User: My target is heat shock factor binding protein 1 from Eurotiomycetidae: MSTDIKDSPSGGQLQTPTDPSTGAPELAAAVDELLDQLQHKFDGVSTEIFGKLDDMTRRLDELEASLSEVQENAGTSKA

My starting minibinder is: LWETIKFLKRIVKALRNGLENAIRAFKNGSISLSEYYKSLAYYKGEVDYNEKRLKELEKEVKAYKKKILSN

The predicted pose of the binder on its target:
Amino acid sequence: MSTDIKDSPSGGQLQTPTDPSTGAPELAAAVDELLDQLQHKFDGVSTEIFGKLDDMTRRLDELEASLSEVQENAGTSKA
Amino acid sequence: LWETIKFLKRIVKALRNGLENAIRAFKNGSISLSEYYKSLAYYKGEVDYNEKRLKELEKEVKAYKKKILSN
Repeated sequence: MSTDIKDSPSGGQLQTPTDPSTGAPELAAAVDELLDQLQHKFDGVSTEIFGKLDDMTRRLDELEASLSEVQENAGTSKA
Repeated sequence: LWETIKFLKRIVKALRNGLENAIRAFKNGSISLSEYYKSLAYYKGEVDYNEKRLKELEKEVKAYKKKILSN
């Protein structure tokens, strides 16, 4: 067997320990973790926005009721 | 003042519905995480802007009430 050169030392591409092709599972896992963290942060942001919308709704309802009461009282007391 | 209160109530309702739809679309896979991010940034900006308008409106109502009650 004089063709020992065919031991596929070059076919391995192992000259770099973390070839992008060889390291694809580790990169995919890191990307998946980052995406999960971003998704979790975005869910937190959406919850914050809903909280502000709820607070604004309450404040607007209070303003409407307060203004209604003042205008009704002003009309009644000034009669 | 009444038109402003009613206008802001409509805006808040529209923003809530829009945000709910964006979340549903992301959960259903209809939009990407990037599109979801852009939607959240949009709604956060709209909420912050309109919250400032609401704060100014609250000051106006307070001043109006003070004026009316001082008579």

Where do they meet?

Model: The binder's two helices lie along a helical stretch of the target, roughly Leu38 to Gln71. They cover a hydrophobic stripe, including target Phe42, Ile49, Phe50, Leu53, Met56, Leu60, Leu63 and Leu67, with charged residues along its edges. All structures and binding outcomes here are computed, not measured in an assay. Each design is compared with the best so far, the reference, initially your starting sequence.

User: Are the binder substitutions Leu8→Phe, Lys9→Val and Leu19→Phe a gain or a loss for binding?

Model: A predicted loss. All sit in helix 1. Phe8 still meets target Leu60 and Phe19 adds target Ser46, but Val9 cannot form lysine's salt bridges to target Asp61 and Glu64, a plausible cost.

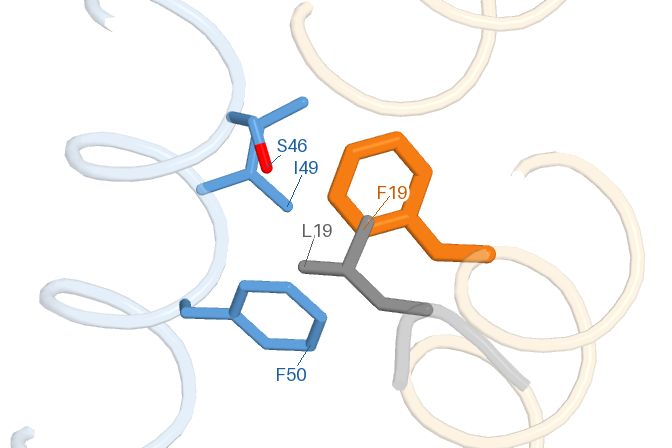
Leu19→Phe beside target Ser46, Ile49 and Phe50, with the old side chain gray, the new orange and target residues blue. Only one of the repeated predictions is pictured each time, with dashes for its possible hydrogen bonds; the text follows the consensus of the predictions, so the two can differ.

User: Is binding diminished with Lys9→Asn and Tyr43→Lys?

Model: Yes, it is predicted to weaken. Uncharged Asn9 keeps target Leu60 but gives up the same salt bridges. In helix 2, position 43 loses only a faint touch on target Ile49, so suspicion falls more on position 9.

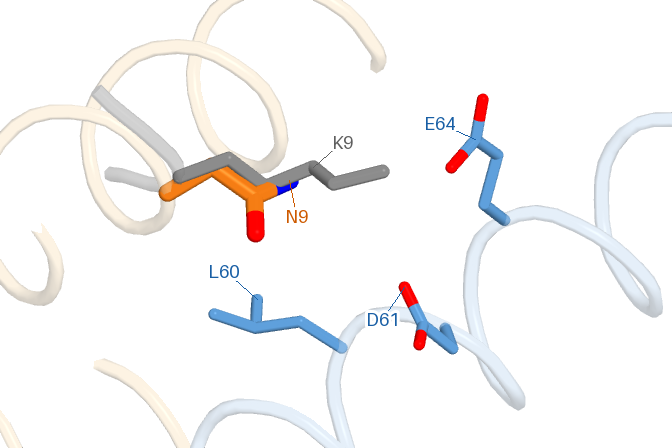
Lys9→Asn with target Leu60, Asp61 and Glu64.

User: Choose one label for Arg16→Val with Val47→Tyr: beneficial, detrimental or neutral.

Model: Neutral, as modelled, so the reference stays. In helix 1, Val16 holds target Phe50 and Leu53 without arginine's salt bridge to target Asp54. In helix 2, Tyr47 trades target Ile49 and Leu53 for Met56, and binder Asp48 loses its bridge to target Lys52. Those bridges may be dispensable.

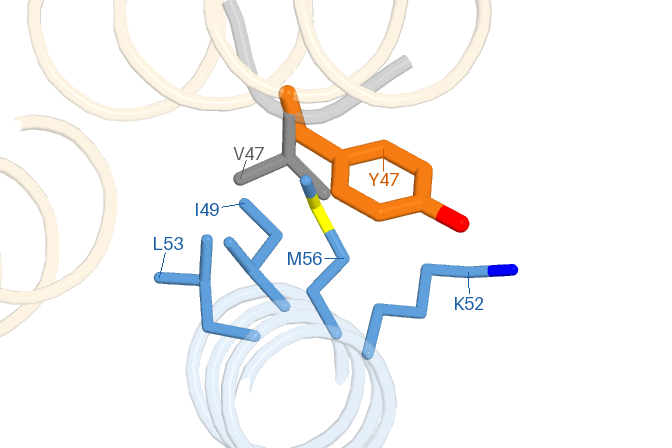
Val47→Tyr with target Ile49, Lys52, Leu53 and Met56.

User: Should Ile5→Val, Arg16→Tyr and Lys44→Leu keep, gain or lose binding?

Model: They are expected to keep it, without displacing the reference. Val5, in helix 1, retains target Leu63 and Glu64. Tyr16 covers target Phe50 and Leu53 but forgoes Asp54. Leu44, in helix 2, stays against target Ile49 and removes a positive charge near target Lys52, with no net benefit evident.

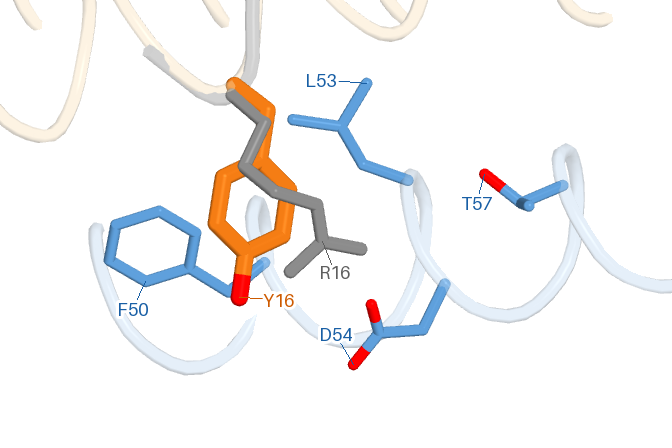
Arg16→Tyr with target Phe50, Leu53, Asp54 and Thr57.

User: Is Ser30→Lys, Lys44→Ser and Lys65→Leu worth synthesizing for tighter binding?

Model: Probably not; predicted binding is unchanged. Position 30, in the loop, makes no lasting contact either way, and Ser44 still reaches target Ile49. Late in helix 2, Leu65 keeps target Val70 but drops a hydrogen bond to target Ser66, which seems to matter little.

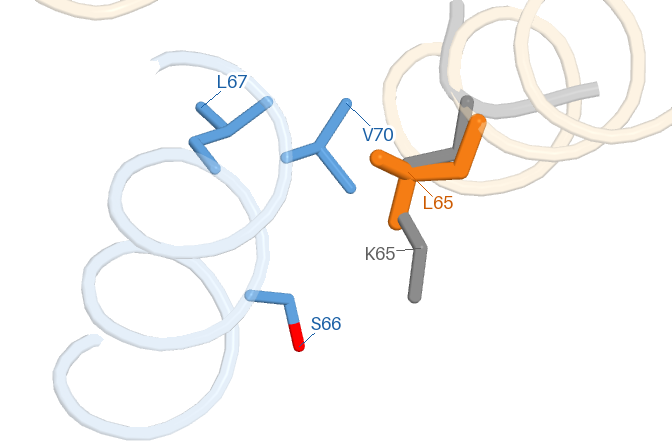
Lys65→Leu with target Ser66, Leu67 and Val70.

User: Before I order Lys9→Val, Leu33→Phe and Asn50→His, do they hurt binding?

Model: Yes, predicted binding suffers. Phe33, early in helix 2, keeps target Phe42 and swaps Gln39 for Leu38, while position 50 only grazes target Met56 either way. Position 9 again loses its acidic partners. That recurring loss suggests the lysine matters, although it is never changed alone.

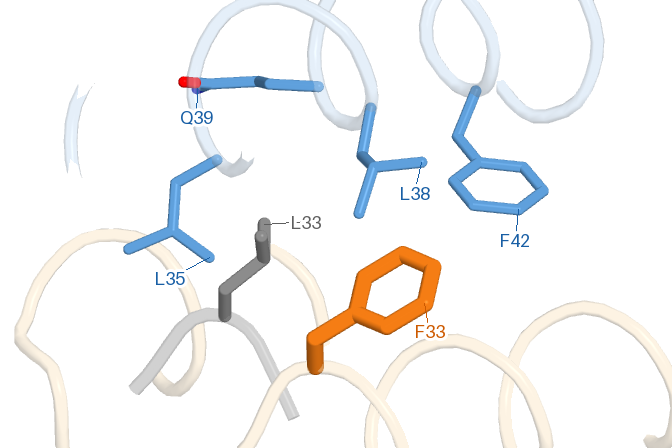
Leu33→Phe with target Leu35, Leu38, Gln39 and Phe42.

User: Do you see Arg16→Lys, Leu33→Asp and Glu58→His as a gain or a loss?

Model: A loss, by the prediction. Lys16 keeps its bridge to target Asp54 but leaves Phe50. Asp33 falls away from target Gln39 and Phe42, as might be expected of a charge facing an aromatic ring. His58, in helix 2, loses the salt bridge to target Arg59. Any of these could contribute.

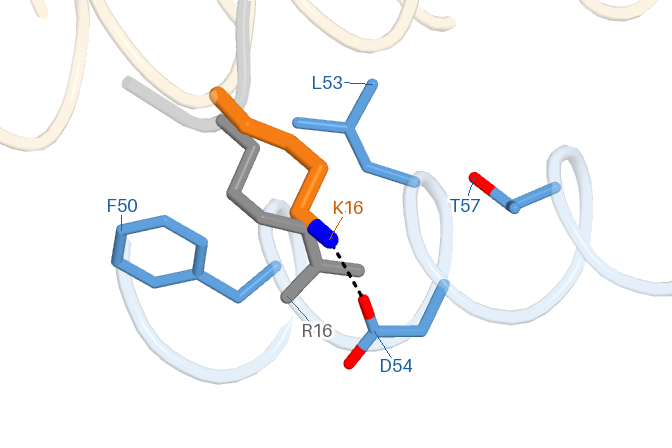
Arg16→Lys with target Phe50, Leu53, Asp54 and Thr57.

User: Do Leu15→Phe and Leu33→Met diminish binding?

Model: No, computed binding is about level, and the reference stands. Phe15, in helix 1, meets target Leu53 as leucine does. Flexible Met33 keeps target Gln39 and Phe42 and extends to Leu35 and Leu38, so broader contact need not bring an advantage.

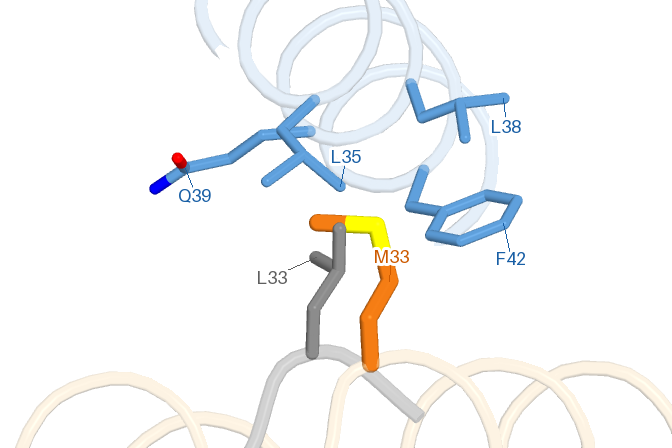
Leu33→Met with target Leu35, Leu38, Gln39 and Phe42.

User: Which label fits Leu54→Ala with Glu58→Met?

Model: Detrimental, in the model. Binder Leu54, in helix 2, nestles among target Met56, Arg59 and Leu60, and alanine is too short to hold any of them. Met58 lies against target Arg59 and Leu63 but cannot pair with the arginine's charge. Both losses probably count.

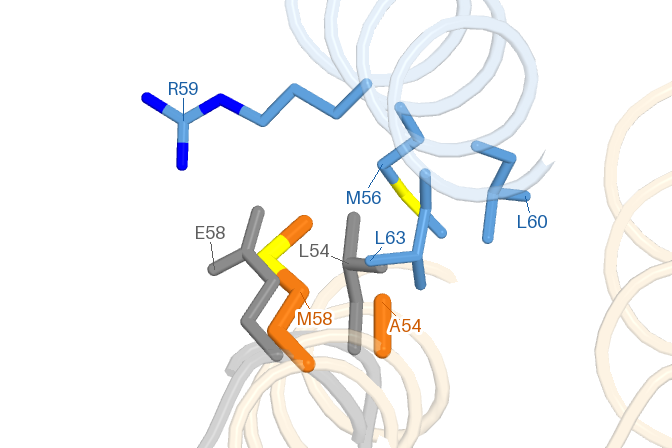
Leu54→Ala and Glu58→Met with target Met56, Arg59, Leu60 and Leu63.

User: What is expected of binding with Val12→Lys, Leu33→Tyr and Leu54→Gln?

Model: It is predicted to fall. Lys12, in helix 1, adds target Leu60 to Leu53 and Met56, and Tyr33 exchanges target Gln39 for Leu35 and Leu38. Gln54 hydrogen-bonds to the backbone of target Met56 but loses Arg59. Placing a charge and an amide on the hydrophobic stripe may outweigh the new contacts.

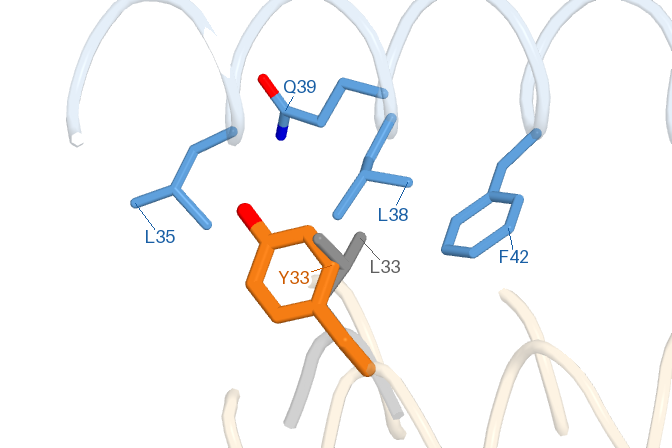
Leu33→Tyr with target Leu35, Leu38, Gln39 and Phe42.

User: Would Tyr36→Gly with Glu51→Ile be worth making?

Model: Yes, predicted binding improves, and this design becomes the reference. Both sit in helix 2. Ile51 gives up a salt bridge to target Arg59, but removes a negative charge near target Asp55 and sets a hydrophobic side chain against target Lys52 and Met56. Gly36 largely vacates target Phe42, which binder Ile23 and Phe26 now reach. Either the charge relief or the repacking could explain the gain.

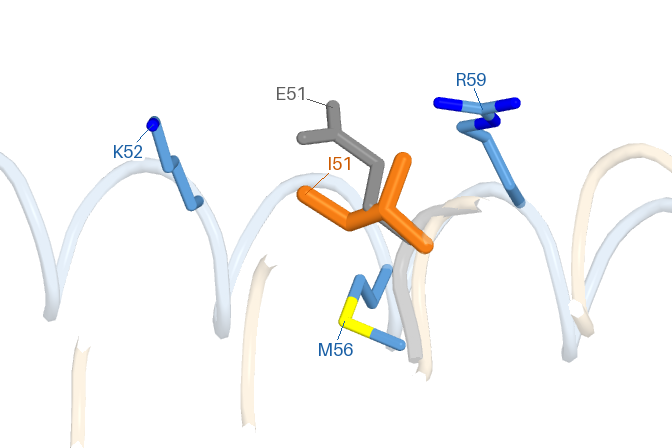
Glu51→Ile with target Lys52, Met56 and Arg59.

User: Would ordering Val47→Gln, Glu58→Pro and Lys65→Leu set binding back?

Model: Yes, predicted binding suffers severely. No reliable bound arrangement emerges, so the new contacts are unknown. Proline may disrupt helix 2 where Glu58 pairs with target Arg59, and Gln47 makes a position facing target Ile49 and Leu53 polar. Leu65, tolerated earlier, is a less likely cause.

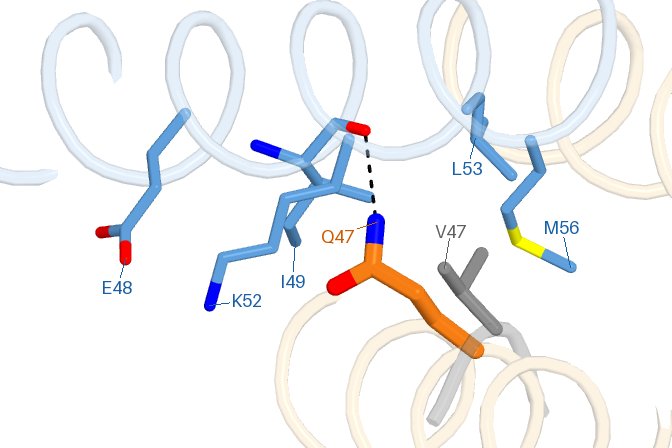
Val47→Gln with target Glu48, Ile49, Lys52, Leu53 and Met56.

User: Gain or loss for Leu19→Val, Lys44→Ile and Leu54→Met?

Model: Seemingly neither; the prediction is a wash and the reference holds. Val19 keeps target Ile49 and Phe50, and Ile44 keeps Ile49. Met54 preserves leucine's contacts with target Met56, Arg59 and Leu60, suggesting that this position accepts another sizeable hydrophobic side chain.

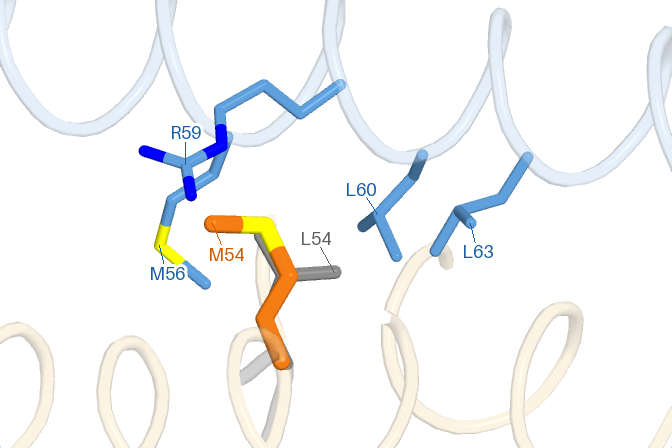
Leu54→Met with target Met56, Arg59, Leu60 and Leu63.

User: Is binding reduced by Val12→Glu, Phe26→Val and Lys55→Glu?

Model: No, it is predicted to be enhanced, making this the reference. Glu12 keeps target Leu53 and Met56 while gaining a hydrogen bond to target Thr57, so its charged tip finds a partner, unlike that of Lys12. Val26, in helix 1, still meets target Phe42. Glu55, in helix 2, only skims target Arg59, but now carries the opposite charge to it. The credit cannot be divided.

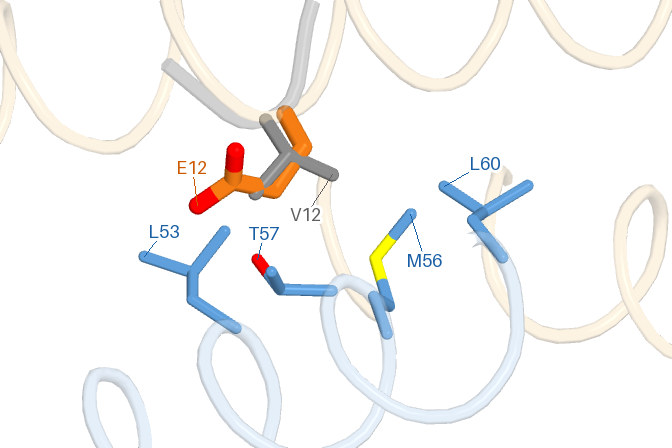
Val12→Glu with target Leu53, Met56, Thr57 and Leu60.

User: Beneficial, detrimental or neutral: Trp2→Met, Arg16→Lys and Tyr37→Phe?

Model: Detrimental, as computed. Met2, at the start of helix 1, keeps target Glu64, Leu67 and Ser68 but loses Gln71 and its hydrogen bond. Phe37, in helix 2, lacks the hydroxyl that bonds to the target backbone at Leu38 and Phe42. Lys16 retains target Leu53 and Asp54 and adds Phe50.

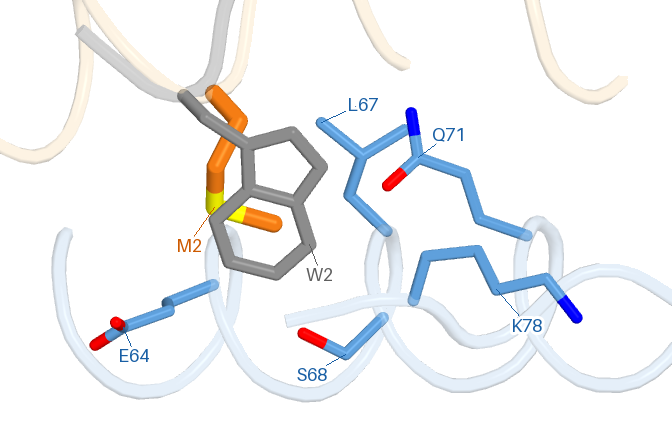
Trp2→Met with target Glu64, Leu67, Ser68, Gln71 and Lys78.

User: Is binding likely to be kept, gained or lost with Ile5→Glu and Arg16→His?

Model: Lost, according to the prediction. Glu5 abandons isoleucine's packing against target Leu63 and Glu64 and brings a negative charge close to the latter. His16 touches target Phe50 and Leu53 without bridging to Asp54. Since earlier designs tolerate losing that bridge, Glu5 is the likelier problem.

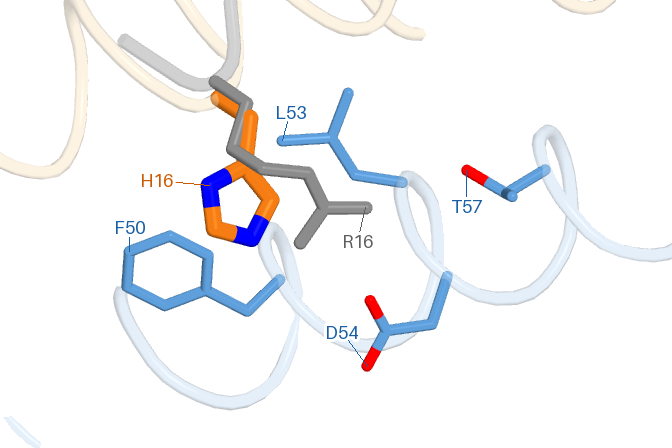
Arg16→His with target Phe50, Leu53, Asp54 and Thr57.

User: Does Leu8→Val, Glu20→Thr and Asp48→Glu merit synthesis?

Model: No, it is predicted to bind worse. Val8 still meets target Leu60, with less bulk. Thr20, in helix 1, hardly reaches target Phe50, and Glu48 loses the salt bridge to target Lys52. That bridge also disappears in neutral designs, so thinner packing may matter more.

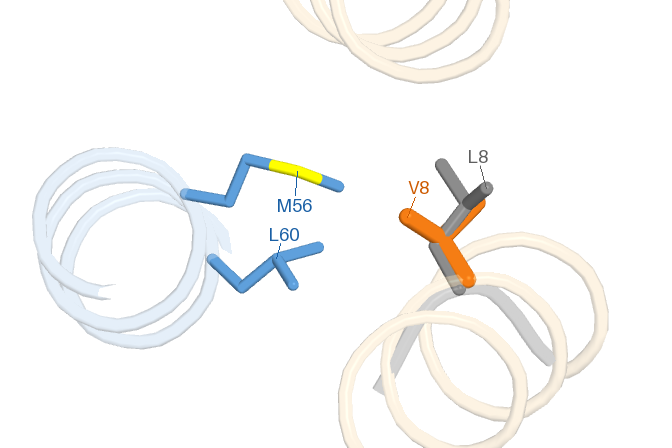
Leu8→Val with target Met56 and Leu60.

User: Before Trp2→Met, Tyr37→Phe and Lys67→Arg go on the order sheet, do they hurt?

Model: No, they are predicted to help, and this becomes the reference. Met2 again loses target Gln71, while Phe37 trades its backbone hydrogen bonds for a fit against target Leu38, Lys41 and Phe42. Binder Arg67, in helix 2, makes no sustained contact. The earlier design with Met2 and Phe37 differs only in having Lys16 and Lys67, so arginine at one or both positions appears preferable. The contacts do not show why.

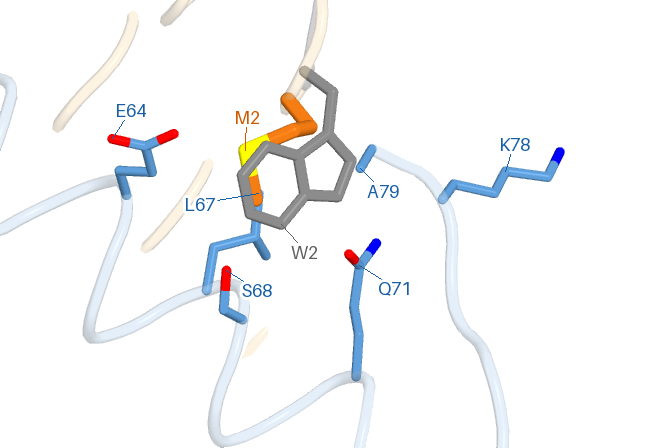
Trp2→Met with target Glu64, Leu67, Ser68, Gln71, Lys78 and Ala79.

User: In your view, is Leu1→Gln with Lys65→His a gain or a loss?

Model: Neither, as predicted, so the reference stays. Gln1, at the binder's tip, mostly lets go of target Leu67, which binder Val61 picks up. His65 preserves the hydrogen bond to target Ser66 and the contact with Val70. Both positions seem forgiving.

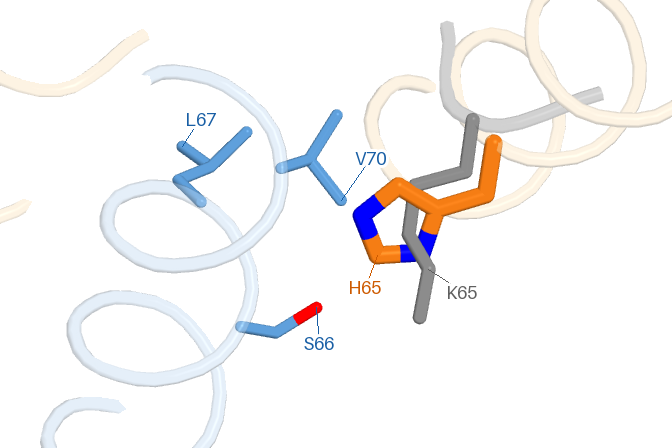
Lys65→His with target Ser66, Leu67 and Val70.

User: Which design is best overall?

Model: The one carrying Trp2→Met, Val12→Glu, Phe26→Val, Tyr36→Gly, Tyr37→Phe, Glu51→Ile, Lys55→Glu and Lys67→Arg. Its predicted binding is far better than the start's, with a confidently modelled interface: LMETIKFLKRIEKALRNGLENAIRAVKNGSISLSEGFKSLAYYKGEVDYNIKRLEELEKEVKAYKKRILSN

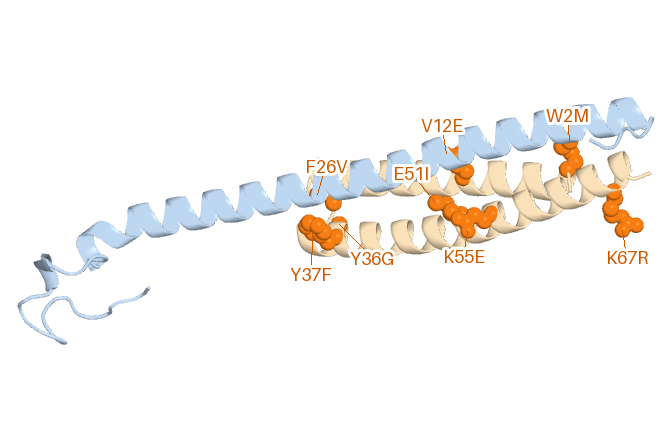
The final complex, with the target pale blue, the binder pale orange and side chains that differ from the start as orange spheres.

User: What does this target want from a binder?

Model: The predictions favor hydrophobic cover along the whole stripe, though every lesson comes from grouped substitutions. Binder Ile5 and Leu8 cover target Leu63 and Leu60, leucine or methionine at 54 fits between target Met56 and Leu60, and Ile51 adjoins target Met56. Binder Leu19 covers target Ile49 and Phe50, while Ile23, Val26, Leu33 and Phe37 gather around target Phe42.

At the edges, they favor binder Lys9 opposite target Asp61 and Glu64, binder Glu58 opposite target Arg59, and binder Glu12 reaching target Thr57. Arginine is the safer choice at binder position 16, though valine and tyrosine appear tolerated. Binder positions 1, 44 and 65 allow more freedom.

They argue against acids at binder positions 5 and 33, a small or polar side chain at 54, removing the charge at 9 or 58, and especially proline within helix 2.